Shaping a nanobody against an HPt domain

The target, an HPt domain-containing protein from Pseudomonadota: MQEIFLEIAETIEQLCELTKRWTAHEDIPKSQQHECRTLGRELHKIGGESLMREAFYVARGRNPAASVIQCYWDNIGDWRW

The starting nanobody: EVQLVESGGGLVQPGGSLRLSCAASGGTLSSSLTGWFRQAPGKEREFVAAIISRSGFTAYADSVKGRFTISADNSKNTAYLQMNSLKPEDTAVYYCAKRDFGGSEDWGQGTLVTVSS

Backbone model:
């Protein structure tokens, strides 16, 4: 019910929080890579590739370094096209 | 300050159709999660449909799938709920809600839909 509305918003917020301090010049810790991939799978389960793409755009819009999400979401559906 | 104003509610016979509108001001709908909820007398508010118009994402409650369609017109900053094949159990006050990611949650005042013979 209202749960899915909140689940979508909270999962995207978690992705943004995870990636907000990422930088273009540092490797991402493996624990954060794993968390990123977990969030990608959750987004795919909730709303497929369309929701994954929206979450990616929100995170990248807040921090351009979040573009590396693409590397961690490989083989989770066909999210990018 | 974001304001949401619903319209389009009314009385309709079973099997009929209505289109609800949710006009936003003070913020844009295109980059947020926008949804429709409803509350029948004596029941808790329940989710009906959601959209993120930038990505084309939509979601629906099982009870309305195939009958209701959510859409948005970004040039008018307005979301719509097209309701077809209406049933008496669809009778409720329908609310529009907007949630920014990491931001505020805003609600409209509601519009009454009555489905009755």
């Amino acid at each position: 019910m209202q749960e899915i509305f909140l689940e979508i918003a909270e999962t995207i917020e978690q992705l943004c929080e995870l990636t907000k301090r990422w930088t273009a010049h540092e490797d991402i810790p493996k624990s954060q890579q794993h968390e990123c991939r977990t969030l990608g799978r959750e987004l795919h389960k909730i709303g497929g590739e369309s929701l994954m793409r929206e979450a990616f755009y929100v995170a990248r819009g807040r921090n351009p370094a979040a573009s590396v999400i693409q590397c961690y979401w490989d083989n989770i559906g066909d999210w990018r096209w | 300050e974001v304001q949401l104003v619903e319209s389009g509610g009314g009385l309709v016979q079973p099997g009929g159709s209505l289109r609800l509108s949710c006009a936003a001001s003070g913020g844009t709908l295109s980059s947020s999660l926008t949804g429709w909820f409803r509350q029948a007398p004596g029941k808790e508010r329940e989710f009906v449909a959601a959209i993120i118009s930038r990505s084309g994402f939509t979601a629906y409650a099982d009870s309305v799938k195939g009958r209701f369609t959510i859409s948005a017109d970004n040039s008018k900053n307005t979301a719509y709920l097209q309701m077809n094949s209406l049933k008496p159990e669809d009778t409720a006050v329908y609310y529009c809600a907007k949630r920014d990611f990491g931001g505020s949650e805003d609600w409209g005042q509601g519009t009454l839909v009555t489905v009755s013979s």

The site is mainly helical. One stretch of the target presents Phe5, Ile8, Ala9, Ile12 and Glu13, and another presents Ser50, Leu51, Glu54, Val58 and Arg62. Nanobody residues are numbered sequentially along the chain. All structures, and all verdicts on whether binding rises, falls or holds, come from computation rather than measurement. Each mutant is built on and compared with the template, the best design so far, which stays in place until a mutant beats it.

We begin with L33M in CDR1, where the leucine packs against target Phe5 and Ile8. The mutant is expected to be a weaker binder. It has no reliable pose, so we can only suppose that flexible methionine fits here less well than branched leucine.

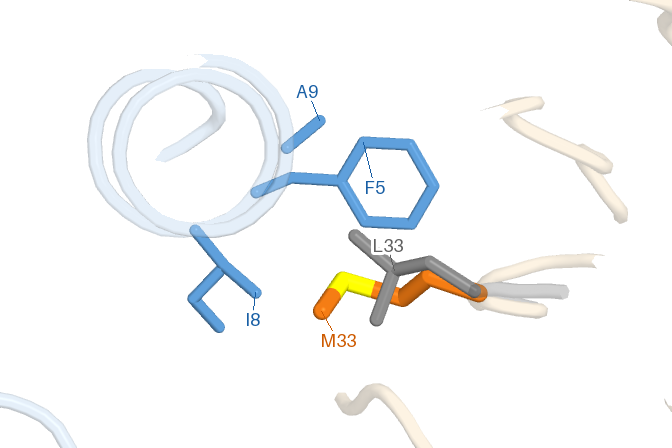
L33M beside target Phe5, Ile8 and Ala9, overlaid on the template's pose, with the old side chain gray, the new one orange and target residues blue. These views use one predicted model apiece and draw its polar contacts as dashes; the text goes by what most predictions agree on, which may be fewer bonds.

G56Y replaces a CDR2 glycine that only grazes target Ser50. Predicted affinity is about the same. The tyrosine finds no steady partner, and binder Phe47 loses contact with target Phe5 at no evident cost.

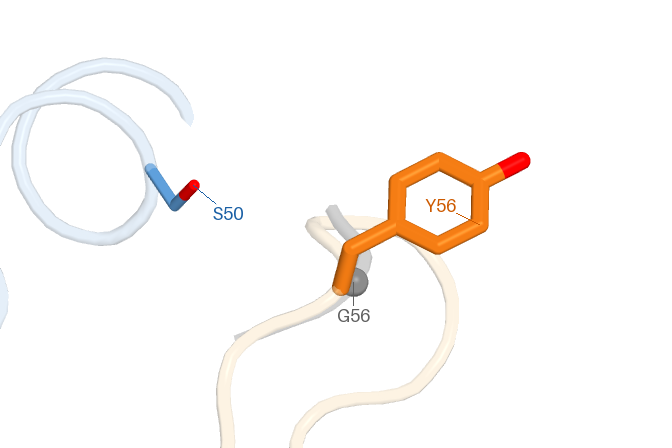
G56Y with target Ser50.

R54M, R99L and G102D come together. Binder Arg54 forms a salt bridge with target Glu54. In CDR3, Arg99 forms one with target Glu13 and packs on Phe5 and Ala9, while the Gly102 backbone hydrogen-bonds to Glu13. The modelled interaction gets weaker, and the pose is uncertain. Removing two positive charges and adding a negative one plausibly clashes with these glutamates, but no single mutation can be blamed.

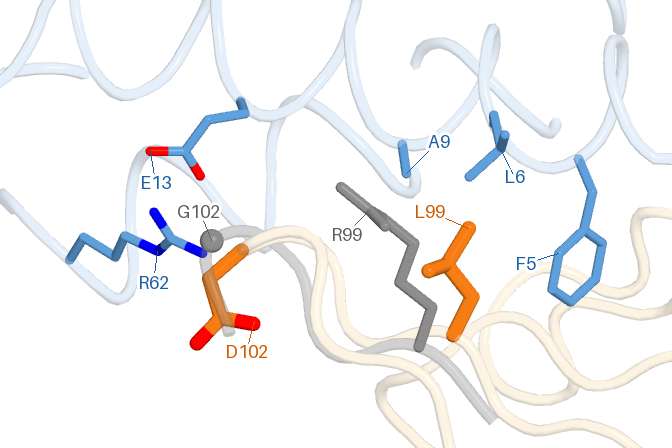
R99L and G102D with target Phe5, Leu6, Ala9, Glu13 and Arg62.

F101L alters a CDR3 residue that lies against target Ala9, Ile12 and Val58 and makes a backbone hydrogen bond to Arg62. This is a poorer predicted binder, with no dependable pose. Leucine is hydrophobic too, but probably covers less of this patch than the ring.

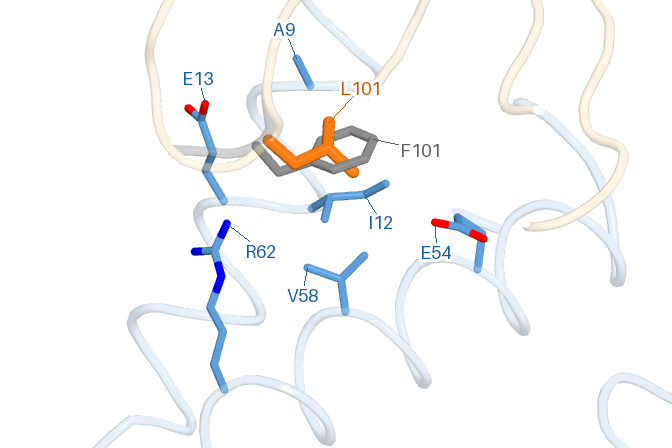
F101L overlaid on the template's pose, with target Ala9, Ile12, Glu13, Glu54, Val58 and Arg62.

G56N returns to the glycine near target Ser50. The modelled interaction is essentially unchanged. Like tyrosine, asparagine makes no lasting contact, suggesting that this position contributes little.

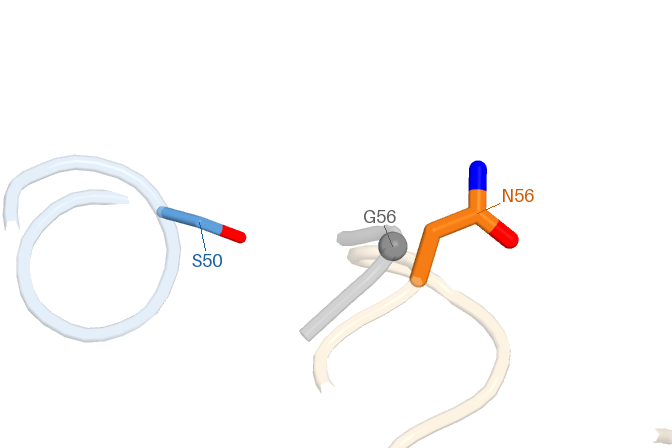
G56N with target Ser50.

D100S changes a CDR3 aspartate that just brushes target Glu13. Predicted affinity holds level. The serine has no steady contact, and binder Arg99 loses its salt bridge to Glu13, which hints that this bridge is dispensable.

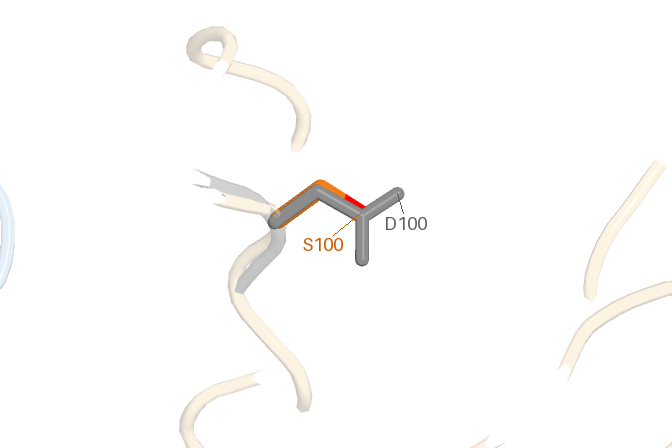
D100S, with no target residue near enough to draw.

F57V acts on a CDR2 ring resting on target Ile8, Gly47 and Leu51. The mutation is expected to hurt, and no trustworthy pose emerges. This template may depend on packing that the shorter valine cannot supply.

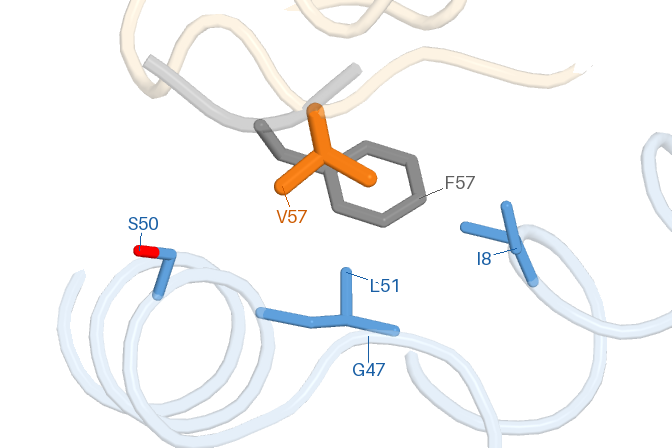
F57V with target Ile8, Gly47, Ser50 and Leu51.

T34Y changes a CDR1 residue that scarcely meets target Phe5. The mutant is expected to be a stronger binder and becomes the template. Tyrosine hardly touches Phe5 either, but binder Ser31 gains a hydrogen bond to target Glu54, Leu33 reaches target Ala9, and Phe47 reaches target Gln2. The effect looks indirect, perhaps through the shape of CDR1.

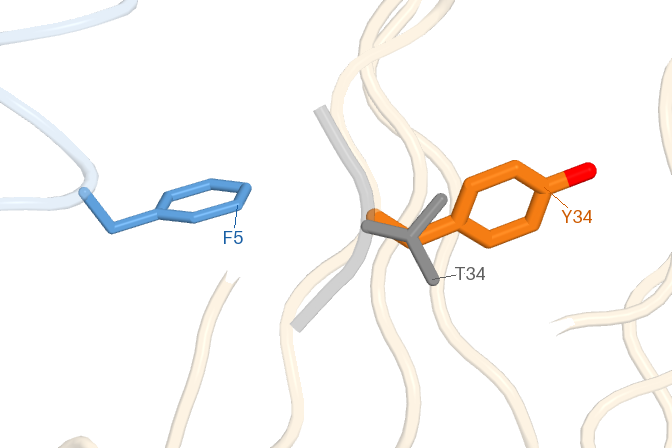
T34Y with target Phe5.

L33M is now paired with E105I. Binder Leu33 contacts target Phe5, Ile8 and Ala9, while Glu105 in CDR3 has no steady partner. Predicted affinity is lower, with no reliable pose. This echoes L33M alone and tells us little about the isoleucine.

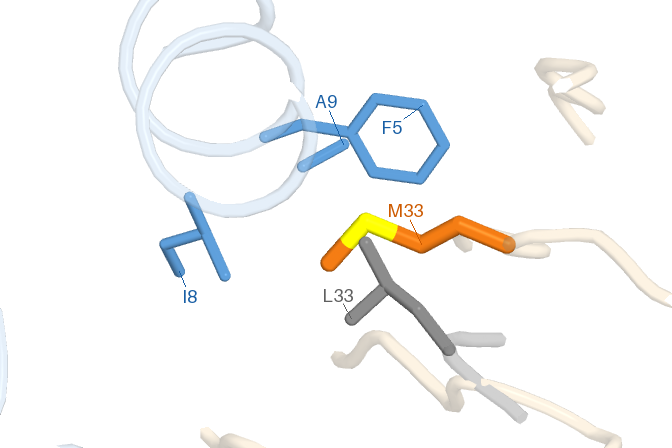
L33M with target Phe5, Ile8 and Ala9.

The next mutant combines Y34R, S55T and R99K. Binder Tyr34 grazes target Phe5, Ser55 packs on target Glu54, and Arg99 lies on target Phe5 and Ala9 while pairing with Glu13. The modelled interaction gets stronger, and all three mutations carry forward. Arg34 remains marginal, and Lys99 keeps the packing without the salt bridge. Thr55 hydrogen-bonds to the backbone of target Ser50 and packs on Ser50, Arg53, Glu54 and Tyr57, while binder Phe101 adds target Ile8 and Glu54. Threonine's extra methyl may help seat CDR2, though the credit cannot be divided.

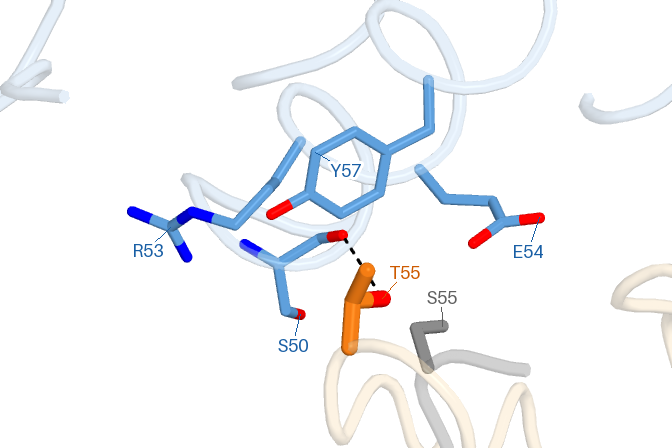
S55T with target Ser50, Arg53, Glu54 and Tyr57.

R34T restores the original residue where arginine barely reaches target Phe5. The result is a poorer predicted binder. Threonine's contact is equally faint, so contacts do not explain it. Both tyrosine and arginine have now outdone threonine, possibly because a larger side chain supports the loop better.

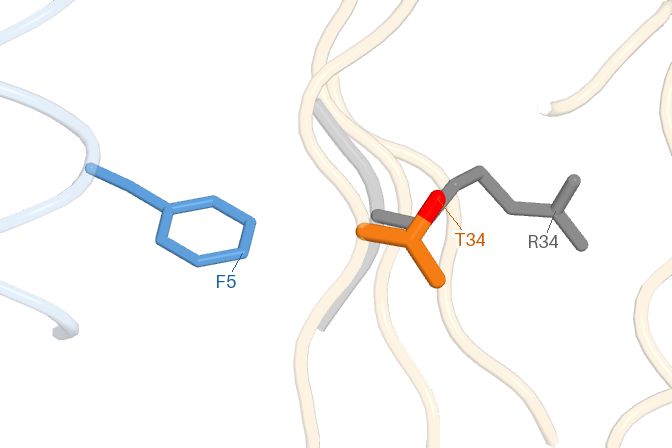
R34T with target Phe5.

F57S removes the ring that now packs on target Ile8, Gly47 and Ser50. Predicted affinity is much lower, and the pose is uncertain. As with valine, the template seems to rely on the ring's packing.

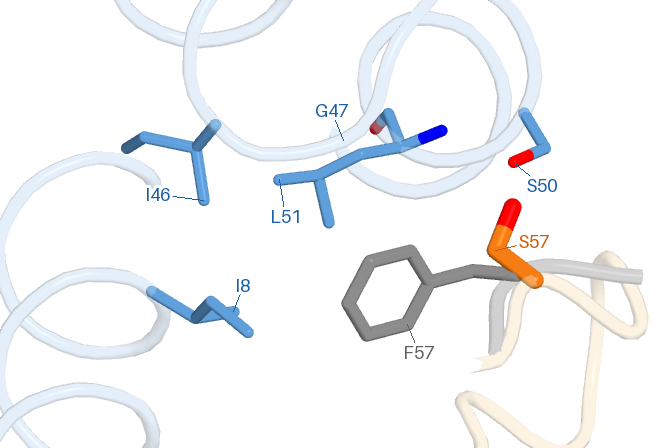
F57S overlaid on the template's pose, with target Ile8, Ile46, Gly47, Ser50 and Leu51.

S31N, R34F and F57R are made together. Binder Ser31 and Arg34 only skim target Glu54 and Phe5, respectively, while Phe57 lies on target Ile8, Gly47 and Ser50. The mutant is expected to be a far weaker binder and has no dependable pose. Placing a charge against a largely nonpolar patch is one possible cause among the three changes.

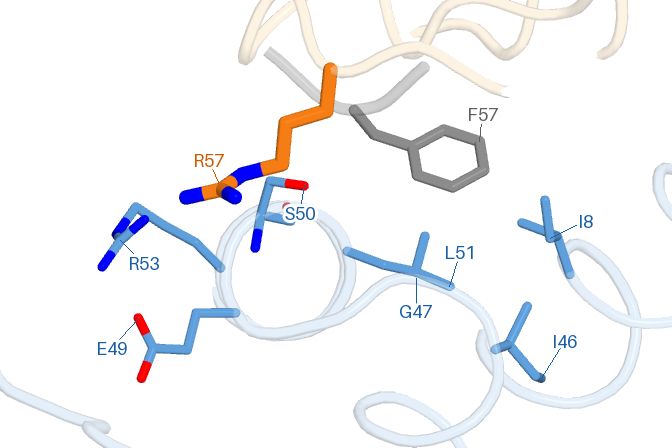
F57R overlaid on the template's pose, with target Ile8, Ile46, Gly47, Glu49, Ser50, Leu51 and Arg53.

L33M is tried alone on this template, where the leucine contacts target Phe5 and Ile8. The modelled interaction gets much weaker. With no reliable pose, poorer packing again remains an inference.

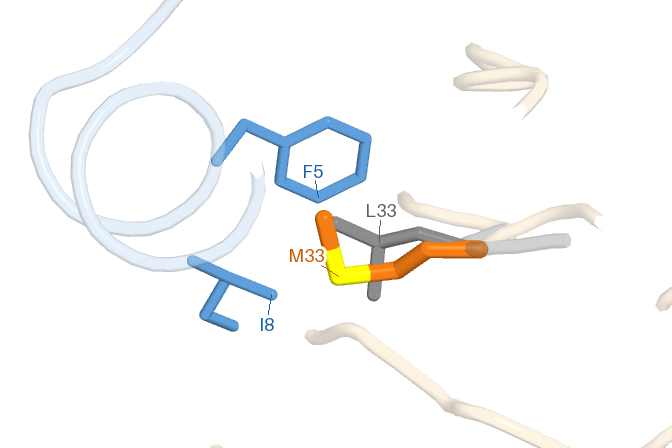
L33M overlaid on the template's pose, with target Phe5 and Ile8.

Next come L33M, F57S and K99Y. The three old residues together cover target Phe5, Ile8, Ala9, Gly47 and Ser50. The combination is expected to hurt greatly, and its pose is uncertain. The first two mutations are each damaging on this template, so the tyrosine cannot be judged.

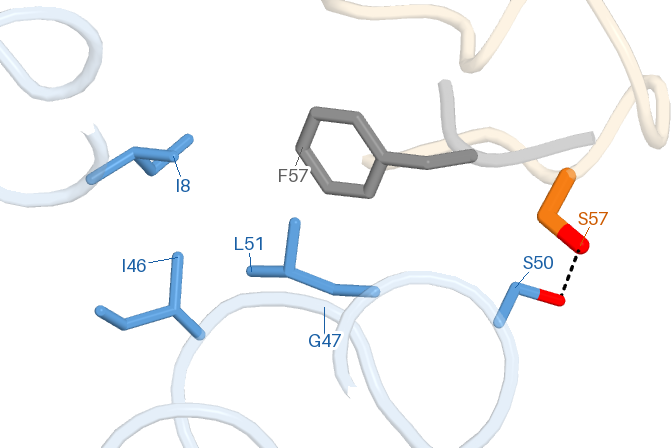
F57S with target Ile8, Ile46, Gly47, Ser50 and Leu51.

K99Y is then paired with E105I. Binder Lys99 packs on target Phe5 and Ala9, and Glu105 now touches target Met1. This is a better predicted binder and becomes the template. Tyr99 packs on target Ala9 and hydrogen-bonds to Glu13, while Ile105 lies against target Phe5 and Leu6. Binder Arg45 gains a backbone hydrogen bond to target Met1, although Phe101 leaves target Ile8 and Ala9. Trading two charged side chains for more hydrophobic ones plausibly suits this helix face, but neither is tested alone.

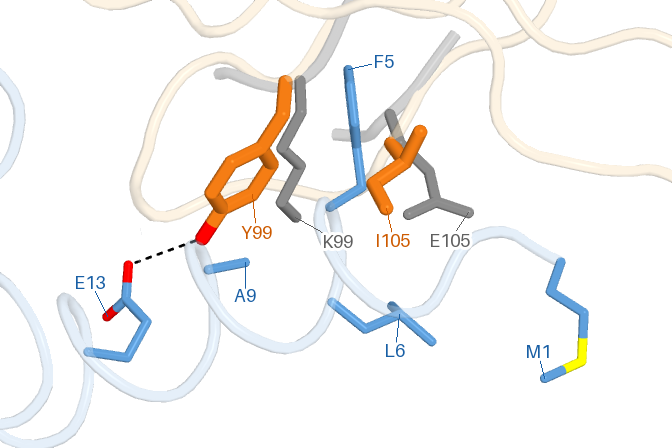
K99Y and E105I with target Met1, Phe5, Leu6, Ala9 and Glu13.

L33M and R34F alter neighbors, the first packed on target Phe5 and Ile8 and the second grazing Phe5. Predicted affinity is far lower. Both new residues keep those contacts. Elsewhere, contacts with target Met1, Gln2 and Ser50 are lost and others with Phe5 and Glu13 appear, a reshuffling that does not clearly explain so large a drop.

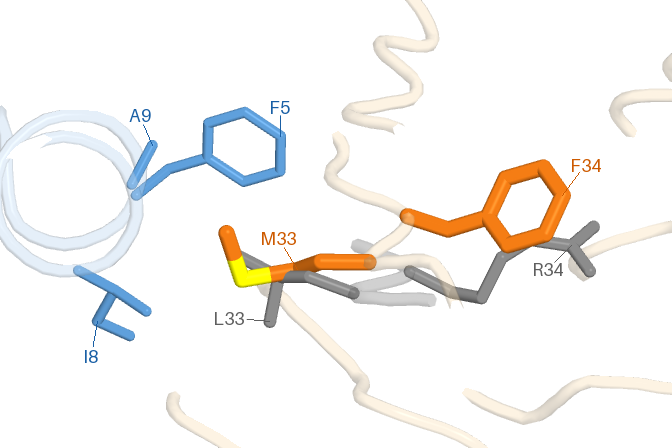
L33M and R34F with target Phe5, Ile8 and Ala9.

F57S is made on the current template, with the ring still on target Ile8, Gly47 and Ser50. The mutant is expected to be a stronger binder and takes over as template. Serine merely brushes Ser50, but binder Tyr99 now reaches target Ile8, Ile52 reaches target Ser50, and Phe37 shifts from target Gln2 to Ile4. Binder Leu33 loses target Ile8, and the bond to Met1 goes. Only K99Y and E105I separate this template from the one where F57S is so costly. The revised CDR3 may let the nanobody settle differently and do without the ring.

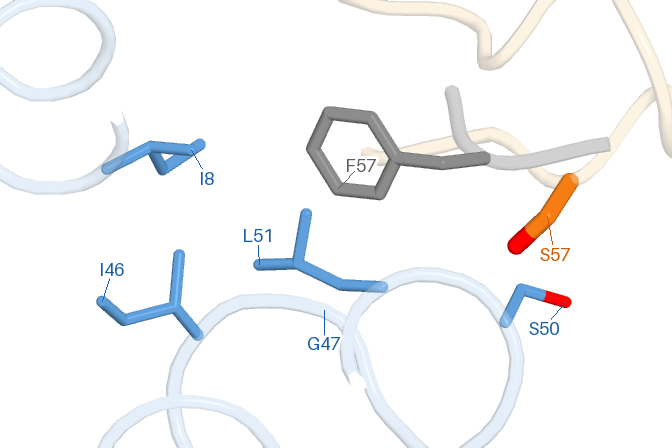
F57S with target Ile8, Ile46, Gly47, Ser50 and Leu51.

L29F and L33M both fall in CDR1, where Leu29 has no steady contact and Leu33 now packs only on target Phe5. The modelled interaction is about the same, so the template stays. Phe29 finds no partner, while Met33 touches target Phe5 and Ile8. The shifted interface may tolerate methionine, or Phe29 may compensate.

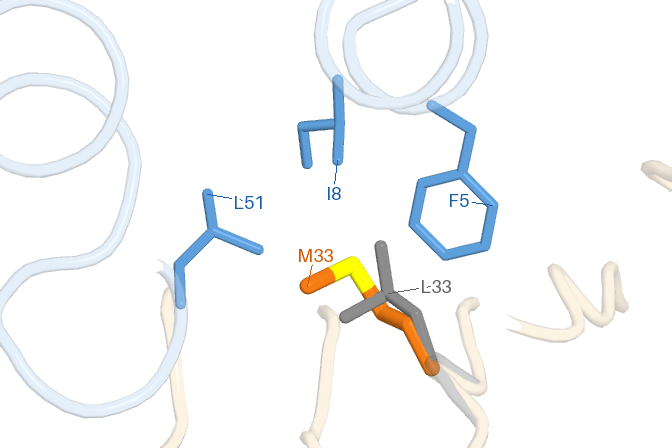
L33M with target Phe5, Ile8 and Leu51.

The best design overall carries T34R, S55T, F57S, R99Y and E105I. It is a far better predicted binder than the start, with a confidently modelled interface.

Its sequence: EVQLVESGGGLVQPGGSLRLSCAASGGTLSSSLRGWFRQAPGKEREFVAAIISRTGSTAYADSVKGRFTISADNSKNTAYLQMNSLKPEDTAVYYCAKYDFGGSIDWGQGTLVTVSS

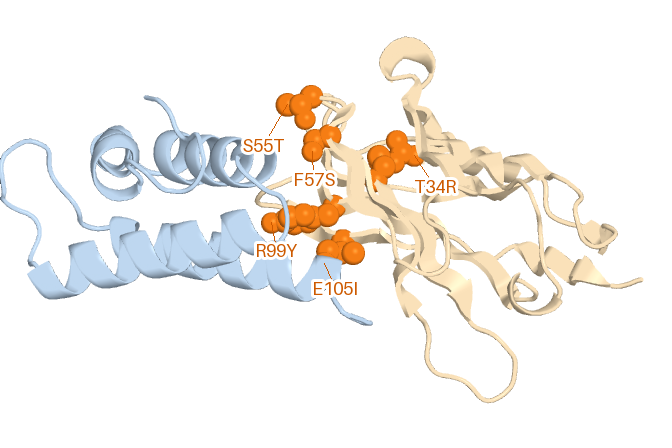
The final complex, with the target pale blue, the nanobody pale orange and side chains that differ from the start as orange spheres.

The predictions favor hydrophobic cover over the target's first helix. Target Phe5 is surrounded by binder Leu33, Phe37, Ala97, Tyr99 and Ile105, while framework Phe37 and Phe47 meet target Ile4. Aromatic rings suit binder positions 99 and 101: the tyrosine spans target Phe5, Ile8, Ala9 and Ile12, and the phenylalanine links Ile12 to Leu51 and Glu54. Polar contacts complete the interface, with binder Arg54 and Ser31 engaging target Glu54 and the Gly102 backbone bonding to target Arg62. Binder Ile52 and Thr55 rest on target Ser50, and a salt bridge to target Glu13 appears unnecessary.

On the binder, the predictions also favor tyrosine or arginine over threonine at 34, and show little preference among the residues tried at 56 and 100. They argue against leucine at 101, against methionine at 33 in most settings, and against a combined shift toward negative charge facing the target's glutamates. Position 57 depends on context: phenylalanine is favored until Tyr99 and Ile105 are both in place, and serine after that.